# Side-chain replacements in a minibinder against SlyB

The target was the SlyB protein from Flavobacterium.

Target sequence: MKSFLLSLVLCCSCFCFGQTAKDSIKLAKNTQKAQELTAKLVEQRTELAELEAKLIPIQEEAREKIEKAKASSSDNKRAASKLESDLDSRKKARRARNAGDQAADDAKQARKASDRLEDTEKDIKKLKSRIKSNEKKLEKLVQ

Starting minibinder: SIIRIMIPVLSSEQGKERIRNMSRKRKRKMVKDLNVMKRETEDPEEKRELKKIIRDIERQLNQ

Predicted starting complex, target first:
């Protein structure tokens, strides 16, 4: 009778110890994941702040390049009109060629600046989505 | 607030050990990043806790 009861208590203790060891390993894994997510989130929140700060000068550059392209396009149209009224002028032909080259270059620079703006806005949107996803993961992991 | 959850993780013994083992370059980056978080929060208790963590890292950098 005593030997059976002692064996039963010993078996229960071994089983409970095994469950406690598994719970400790799972807690250690979740703690490690929480540490990694937190470190990542700290970095990502700074990256977002930096991208948002960079957006302002990128927006301004795009605006300036578009304005310049509009101005040089207008100059090109005027130079072409002047040449059309005096086709034998070497001077007017040279000025029309130069105005056309400037308009083409300015249009190219405006496209490049607009592409940088679009890429930066896309990066911000993607980063916000990744941050939100990681925040949800951390909340679930800790609760 | 996610910062309320992140602060205990950073202040834990495991978090402190992880930070202590960072290179000097990574510690400087962590200080910069935590200062951004400190500016973002409106909760004065969160600001105080982040300041404590930042101060500890800065102390390590000055050794």
């Amino acid at each position: 009778m005593k030997s059976f009861l002692l064996s039963l208590v010993l078996c229960c203790s071994c089983f409970c110890f095994g469950q406690t060891a598994k719970d400790s390993i799972k807690l250690a894994k979740n703690t490690q994941k929480a540490q990694e997510l937190t470190a990542k989130l700290v970095e990502q929140r700074t990256e977002l702040a930096e991208l948002e700060a960079k957006l302002i000068p990128i927006q301004e550059e795009a605006r300036e390049k578009i304005e310049k392209a509009k101005a040089s396009s207008s100059d090109n149209k005027r130079a072409a009109s002047k040449l059309e009224s005096d086709l034998d002028s070497r001077k007017k032909a040279r000025r029309a060629r130069n105005a056309g080259d400037q308009a083409a270059d300015d249009a190219k620079q405006a496209r490049k600046a607009s592409d940088r703006l679009e890429d930066t806005e896309k990066d911000i949107k993607k980063l916000k989505s990744r941050i939100k996803s990681n925040e949800k993961k951390l909340e679930k992991l800790v609760q | 607030s996610i910062i309320r959850i992140m602060i205990p993780v950073l202040s834990s013994e495991q978090g402190k050990e992880r930070i202590r083992n960072m290179s000097r370059k990574r510690k400087r980056k962590m200080v910069k990043d935590l200062n951004v978080m400190k500016r973002e929060t409106e909760d004065p208790e969160e600001k105080r806790e982040l300041k404590k963590i930042i101060r500890d890292i800065e102390r390590q950098l000055n050794q």

All structures and binding effects described here were computed, and none was measured.

## Arg18Ala

Arg18Ala, in the binder's second helix, left predicted binding about the same as in the starting design. Arginine had only grazed target Gln32, Gln35 and Glu36, and alanine still brushed Gln35. Elsewhere, binder Met30 gained contact with target Ala39, and the hydrogen bond from binder Asp33 to target Thr46 gave way to one involving backbone. The arginine appeared dispensable.

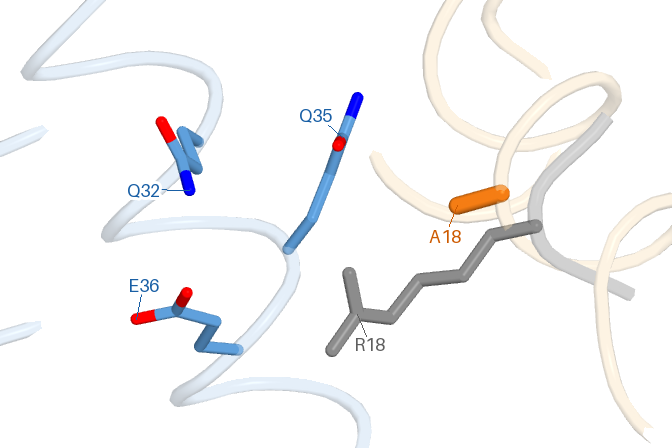
Arg18Ala near target Gln32, Gln35 and Glu36, with the old side chain gray, the new one orange and target residues blue. Dashes in these pictures mark polar contacts in a single prediction; the discussion ignores those that don't recur across predictions.

## Arg18Glu

Arg18Glu gave a predicted loss, although glutamate lay against target Gln35. Since alanine had been tolerated, the likely cause was the added negative charge near target Glu36 rather than removal of the arginine.

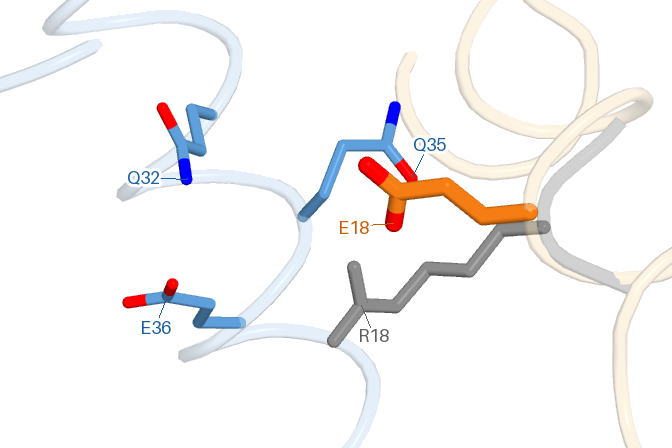
Arg18Glu beside target Gln32, Gln35 and Glu36.

## Ile5Ala

With Ile5Ala, in the first helix, computed binding went down sharply. Isoleucine had rested on target Leu138, Glu139 and Val142, and the mutant had no reliable bound pose. A single methyl group was probably too small to cover this largely hydrophobic patch.

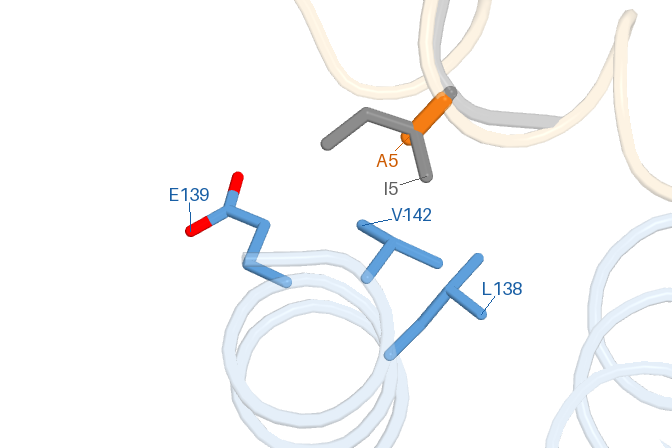
Ile5Ala with target Leu138, Glu139 and Val142.

## Ile5Pro

Ile5Pro was also a far poorer predicted binder, and could not be placed confidently on the target. Proline presumably failed to reproduce the packing against target Leu138 and Val142. Lacking a backbone amide hydrogen, it may also have distorted the helix.

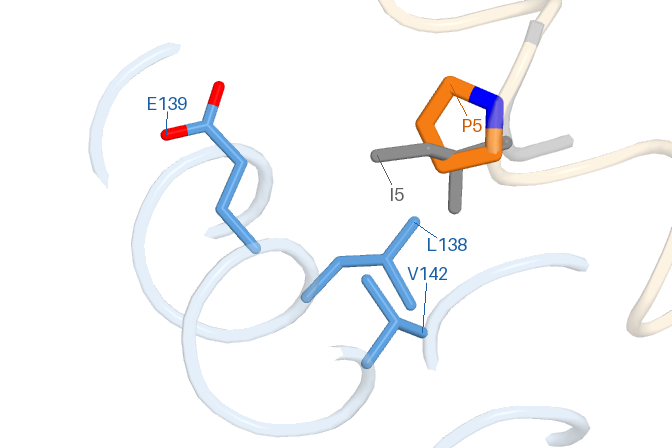
Ile5Pro facing target Leu138, Glu139 and Val142.

## Met6Ser

Met6Ser, also in the first helix, was expected to reduce affinity greatly. Methionine had spanned target Thr38, Leu41 and Val42, whereas the mutant yielded no dependable complex. Short, polar serine probably left that nonpolar surface uncovered.

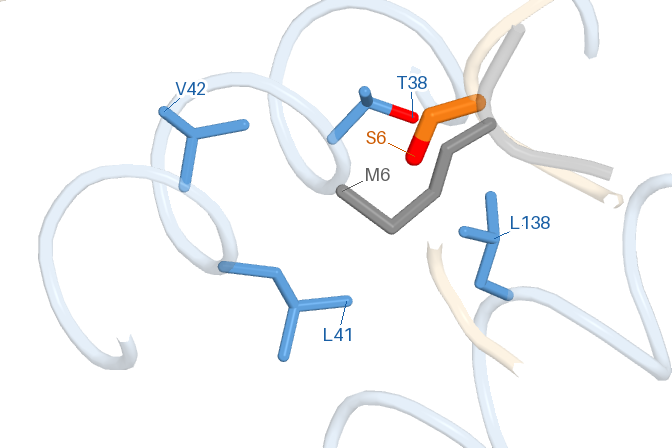
Met6Ser among target Thr38, Leu41, Val42 and Leu138.

## Ser12Leu

A large predicted loss followed Ser12Leu, in the loop after the first helix. Serine had formed a hydrogen bond to target Gln35, and with leucine the binding position became uncertain. Loss of the hydroxyl, added bulk or a change in loop shape could each have been responsible.

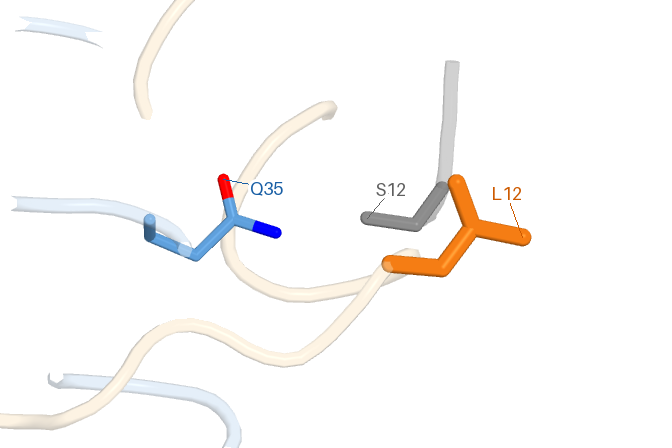
Ser12Leu, overlaid on the earlier design's pose, near target Gln35.

## Lys32Arg

Lys32Arg, in the third helix, gave a predicted gain and became the best design so far. Lysine had formed a salt bridge with target Glu50, yet arginine, with the same charge, made no lasting contact with the target. The contacts therefore did not explain the gain.

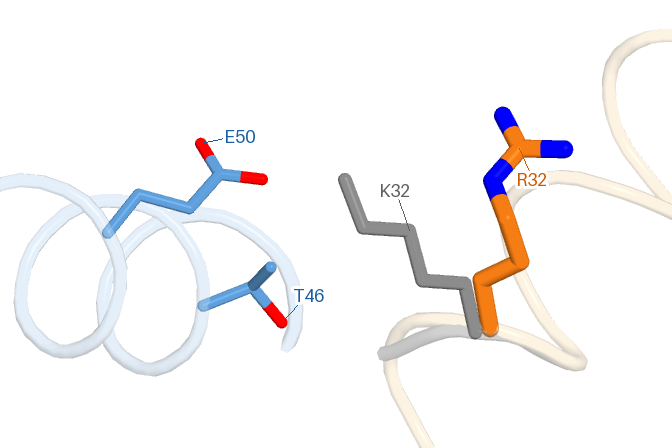
Lys32Arg near target Thr46 and Glu50.

## Asp33Glu

Added to the Lys32Arg design, the third-helix replacement Asp33Glu made little difference to computed binding and was not kept. Aspartate had packed against target Val42 and Thr46 and hydrogen-bonded to the latter. The longer glutamate retained the packing without the bond, suggesting that the bond was not essential.

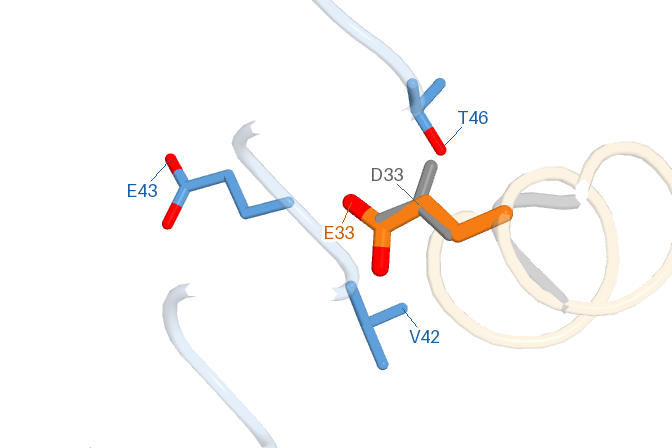
Asp33Glu with target Val42, Glu43 and Thr46.

## Ile3Asp

Ile3Asp, early in the first helix, made a much poorer predicted binder. In the best design so far, isoleucine lay against target Arg45. Aspartate might in principle have paired with that arginine, but no convincing pose emerged. Nonpolar bulk seemed more useful here than complementary charge, whether for the interface or for the binder's own fold.

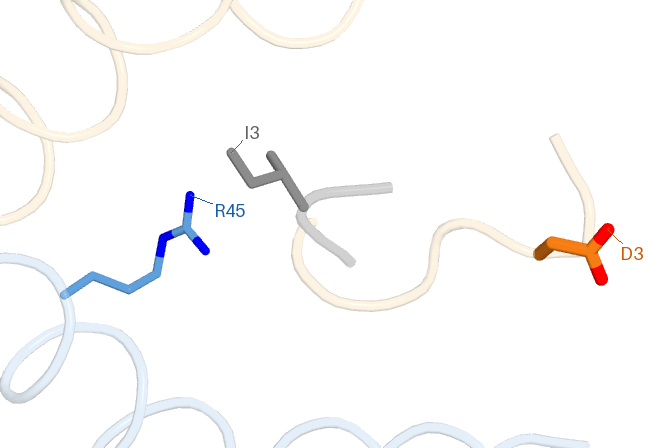
Ile3Asp, superimposed on the earlier design's pose, beside target Arg45.

## Lys25Arg

Computed binding was essentially unchanged by Lys25Arg, in the third helix, and lysine was retained. Neither side chain engaged the target consistently, so exchanging one positive residue for another had little to alter.

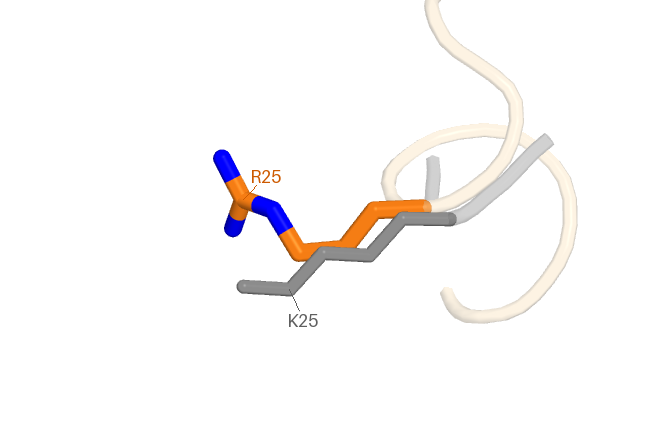
Lys25Arg, with no target residue close enough to be drawn.

## Asp33His

Asp33His brought a large predicted loss. Whereas aspartate had sat against target Val42 and Thr46, the histidine mutant had no well-defined placement. Glutamate had managed without the hydrogen bond to Thr46, so the bulky ring or the missing negative charge was a more plausible cause.

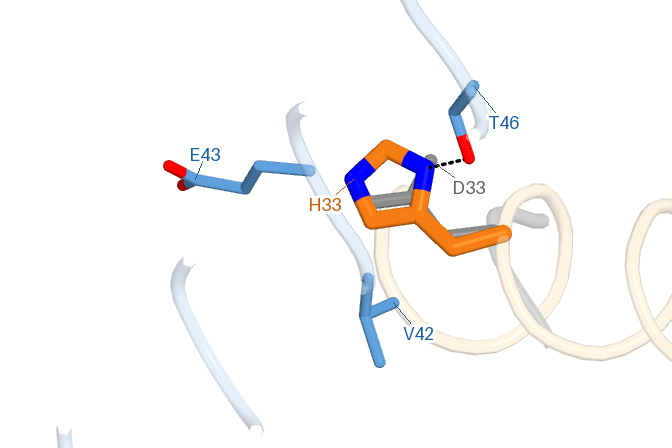
Asp33His facing target Val42, Glu43 and Thr46.

## Val9Arg

Computed binding fell steeply with Val9Arg, in the first helix. Valine had nestled against target Ala34, Gln35 and Thr38, with a backbone hydrogen bond to Gln35. The mutant lacked a trustworthy pose, probably because a long, charged side chain was ill suited to so close a fit.

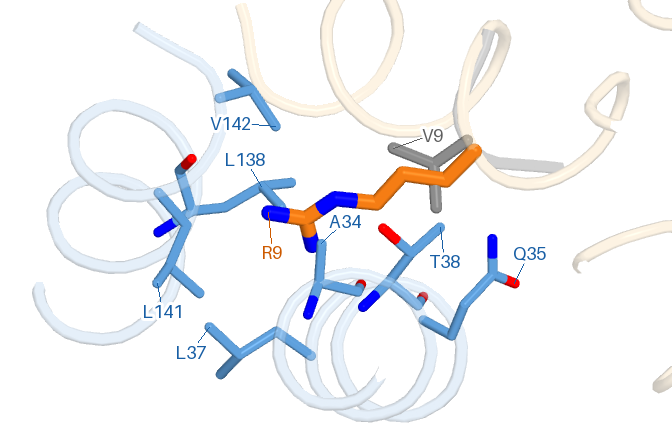
Val9Arg, overlaid on the earlier design's pose, with target residues including Ala34, Gln35 and Thr38.

## Pro8Asn

Pro8Asn, in the first helix, was expected to enhance affinity, and Lys32Arg/Pro8Asn became the best design so far. Neither residue at position 8 touched the target steadily, and binder Met37 lost its packing on target Val42, so the contacts offered no explanation. Removing proline may have let the helix that carried Ile5, Met6 and Val9 adopt a more favorable shape.

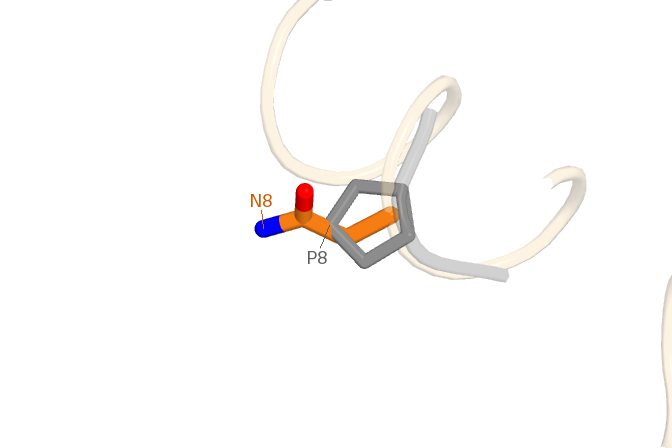
Pro8Asn, with no target residue within drawing range.

## Asp33Glu with Lys32Arg/Pro8Asn

On this new background, Asp33Glu again produced no appreciable predicted change, and aspartate stayed. Glutamate reached target Glu43 as well as Val42 and Thr46, but gave up the hydrogen bond to Thr46. Either acidic residue apparently suited the site.

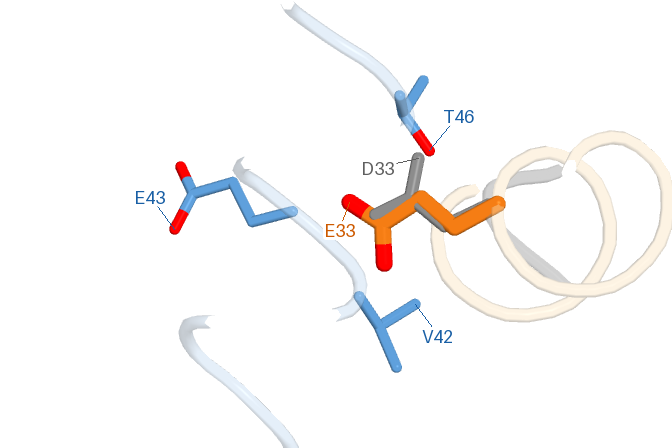
Asp33Glu in the Lys32Arg/Pro8Asn design, with target Val42, Glu43 and Thr46.

## Ile5Val

The Ile5Val mutant was about as good a predicted binder as the best design so far, and did not replace it. Valine lost contact with target Glu139 but kept Leu138 and Val142, while binder Met6 gained contact with target Arg45. Set beside alanine and proline, this suggested that a branched hydrophobic side chain covering the two nonpolar residues was sufficient.

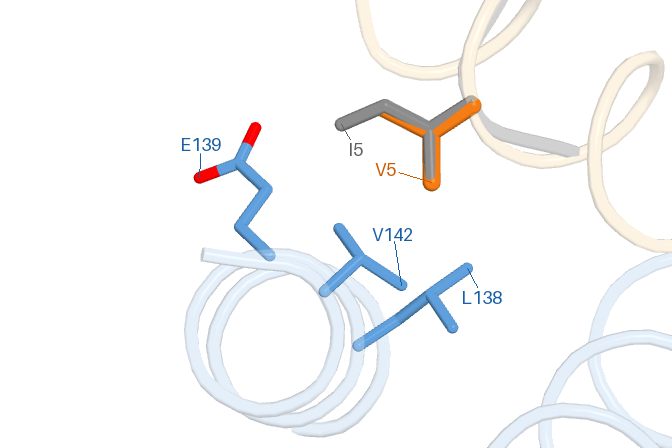
Ile5Val against target Leu138, Glu139 and Val142.

## Arg39Phe

Arg39Phe, in the third helix, was neutral for computed binding and was not carried forward. Neither residue made persistent contact with the target, which probably explained why so different a side chain was tolerated.

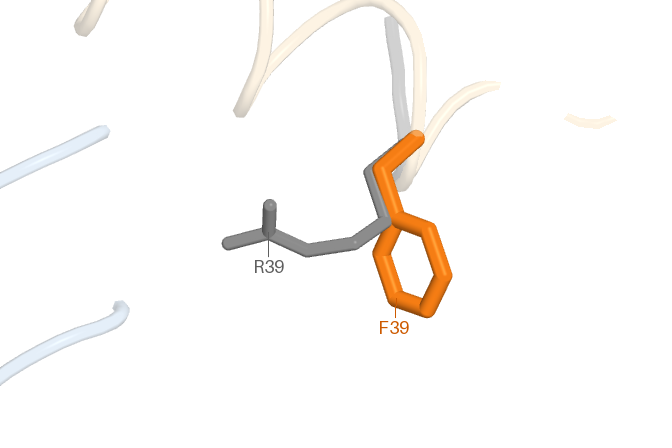
Arg39Phe, with no target residue near enough to be shown.

## Val9Asp

Val9Asp was expected to reduce affinity severely. No credible complex remained in place of valine's packing on target Ala34, Gln35 and Thr38. Aspartate is close to valine in size, so this result and that for arginine together pointed to the cost of burying a charge of either sign.

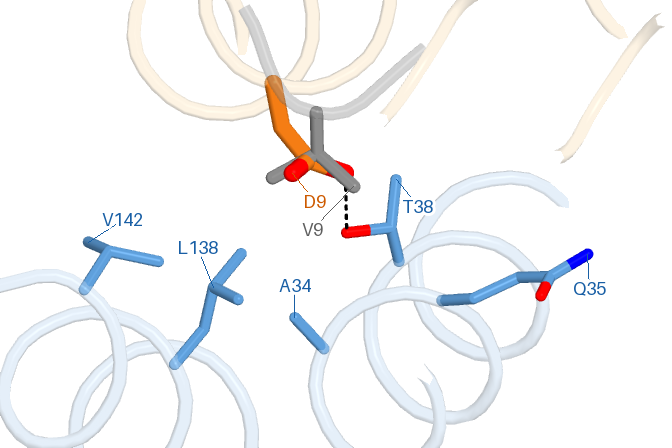
Val9Asp among target Ala34, Gln35, Thr38, Leu138 and Val142.

## Met6Leu

Met6Leu caused a large predicted loss. Although leucine preserved hydrophobicity, the mutant could not be positioned with confidence. With serine also disfavored, contact with target Thr38, Leu41 and Val42 seemed to depend on the reach and flexibility of methionine's unbranched chain.

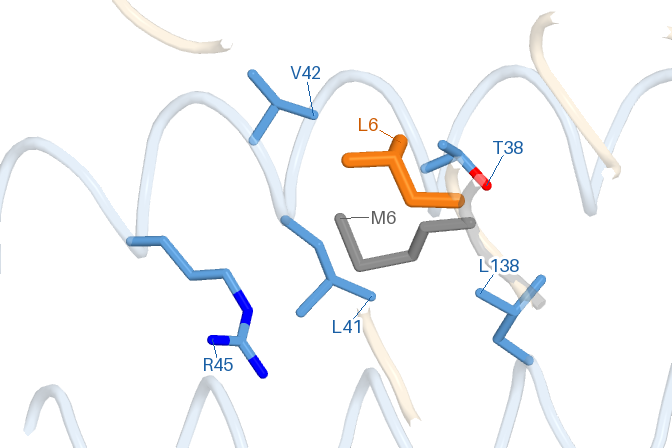
Met6Leu, superimposed on the earlier design's pose, with target Thr38, Leu41, Val42, Arg45 and Leu138.

## The final design and the preferences of the target

The best design overall was Lys32Arg/Pro8Asn, a far better predicted binder than the starting design, with a confidently modelled interface.

Final sequence: SIIRIMINVLSSEQGKERIRNMSRKRKRKMVRDLNVMKRETEDPEEKRELKKIIRDIERQLNQ

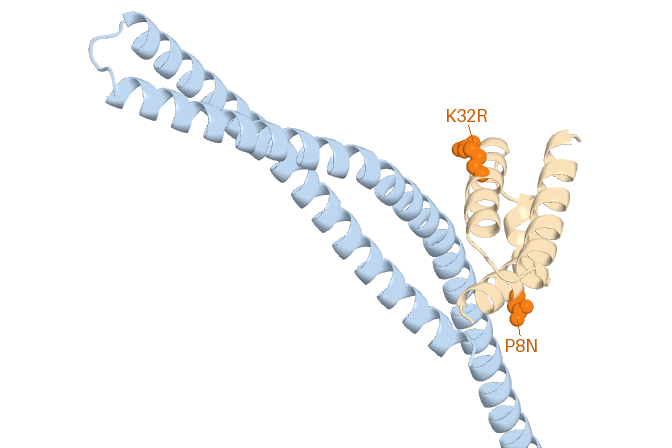
The final complex, with the target pale blue, the binder pale orange and the side chains that differ from the start as orange spheres.

The predictions favored a nonpolar face on the binder's first helix, laid against helical target residues Ala34 to Val42 and Glu135 to Val142. Position 5 needed a branched hydrophobic residue, isoleucine or valine, over target Leu138 and Val142. Position 6 was best as methionine against target Thr38, Leu41 and Val42, and position 9 as compact, uncharged valine against target Ala34, Gln35 and Thr38. Binder Ile2, Leu10 and Leu34 added packing but were never varied.

Around this core, the predictions favored isoleucine at position 3, serine at position 12 for its hydrogen bond to target Gln35, and either acidic residue at position 33 against target Val42 and Thr46. They also preferred asparagine at position 8 and arginine at position 32, although neither held a steady contact with the target. Positions 25 and 39 tolerated the replacements tried.

The modelling argued against alanine or proline at position 5, serine or leucine at position 6, charge at position 9, leucine at position 12 and histidine at position 33. It also advised against aspartate at position 3 and, less strongly, glutamate at position 18, close to target Glu36.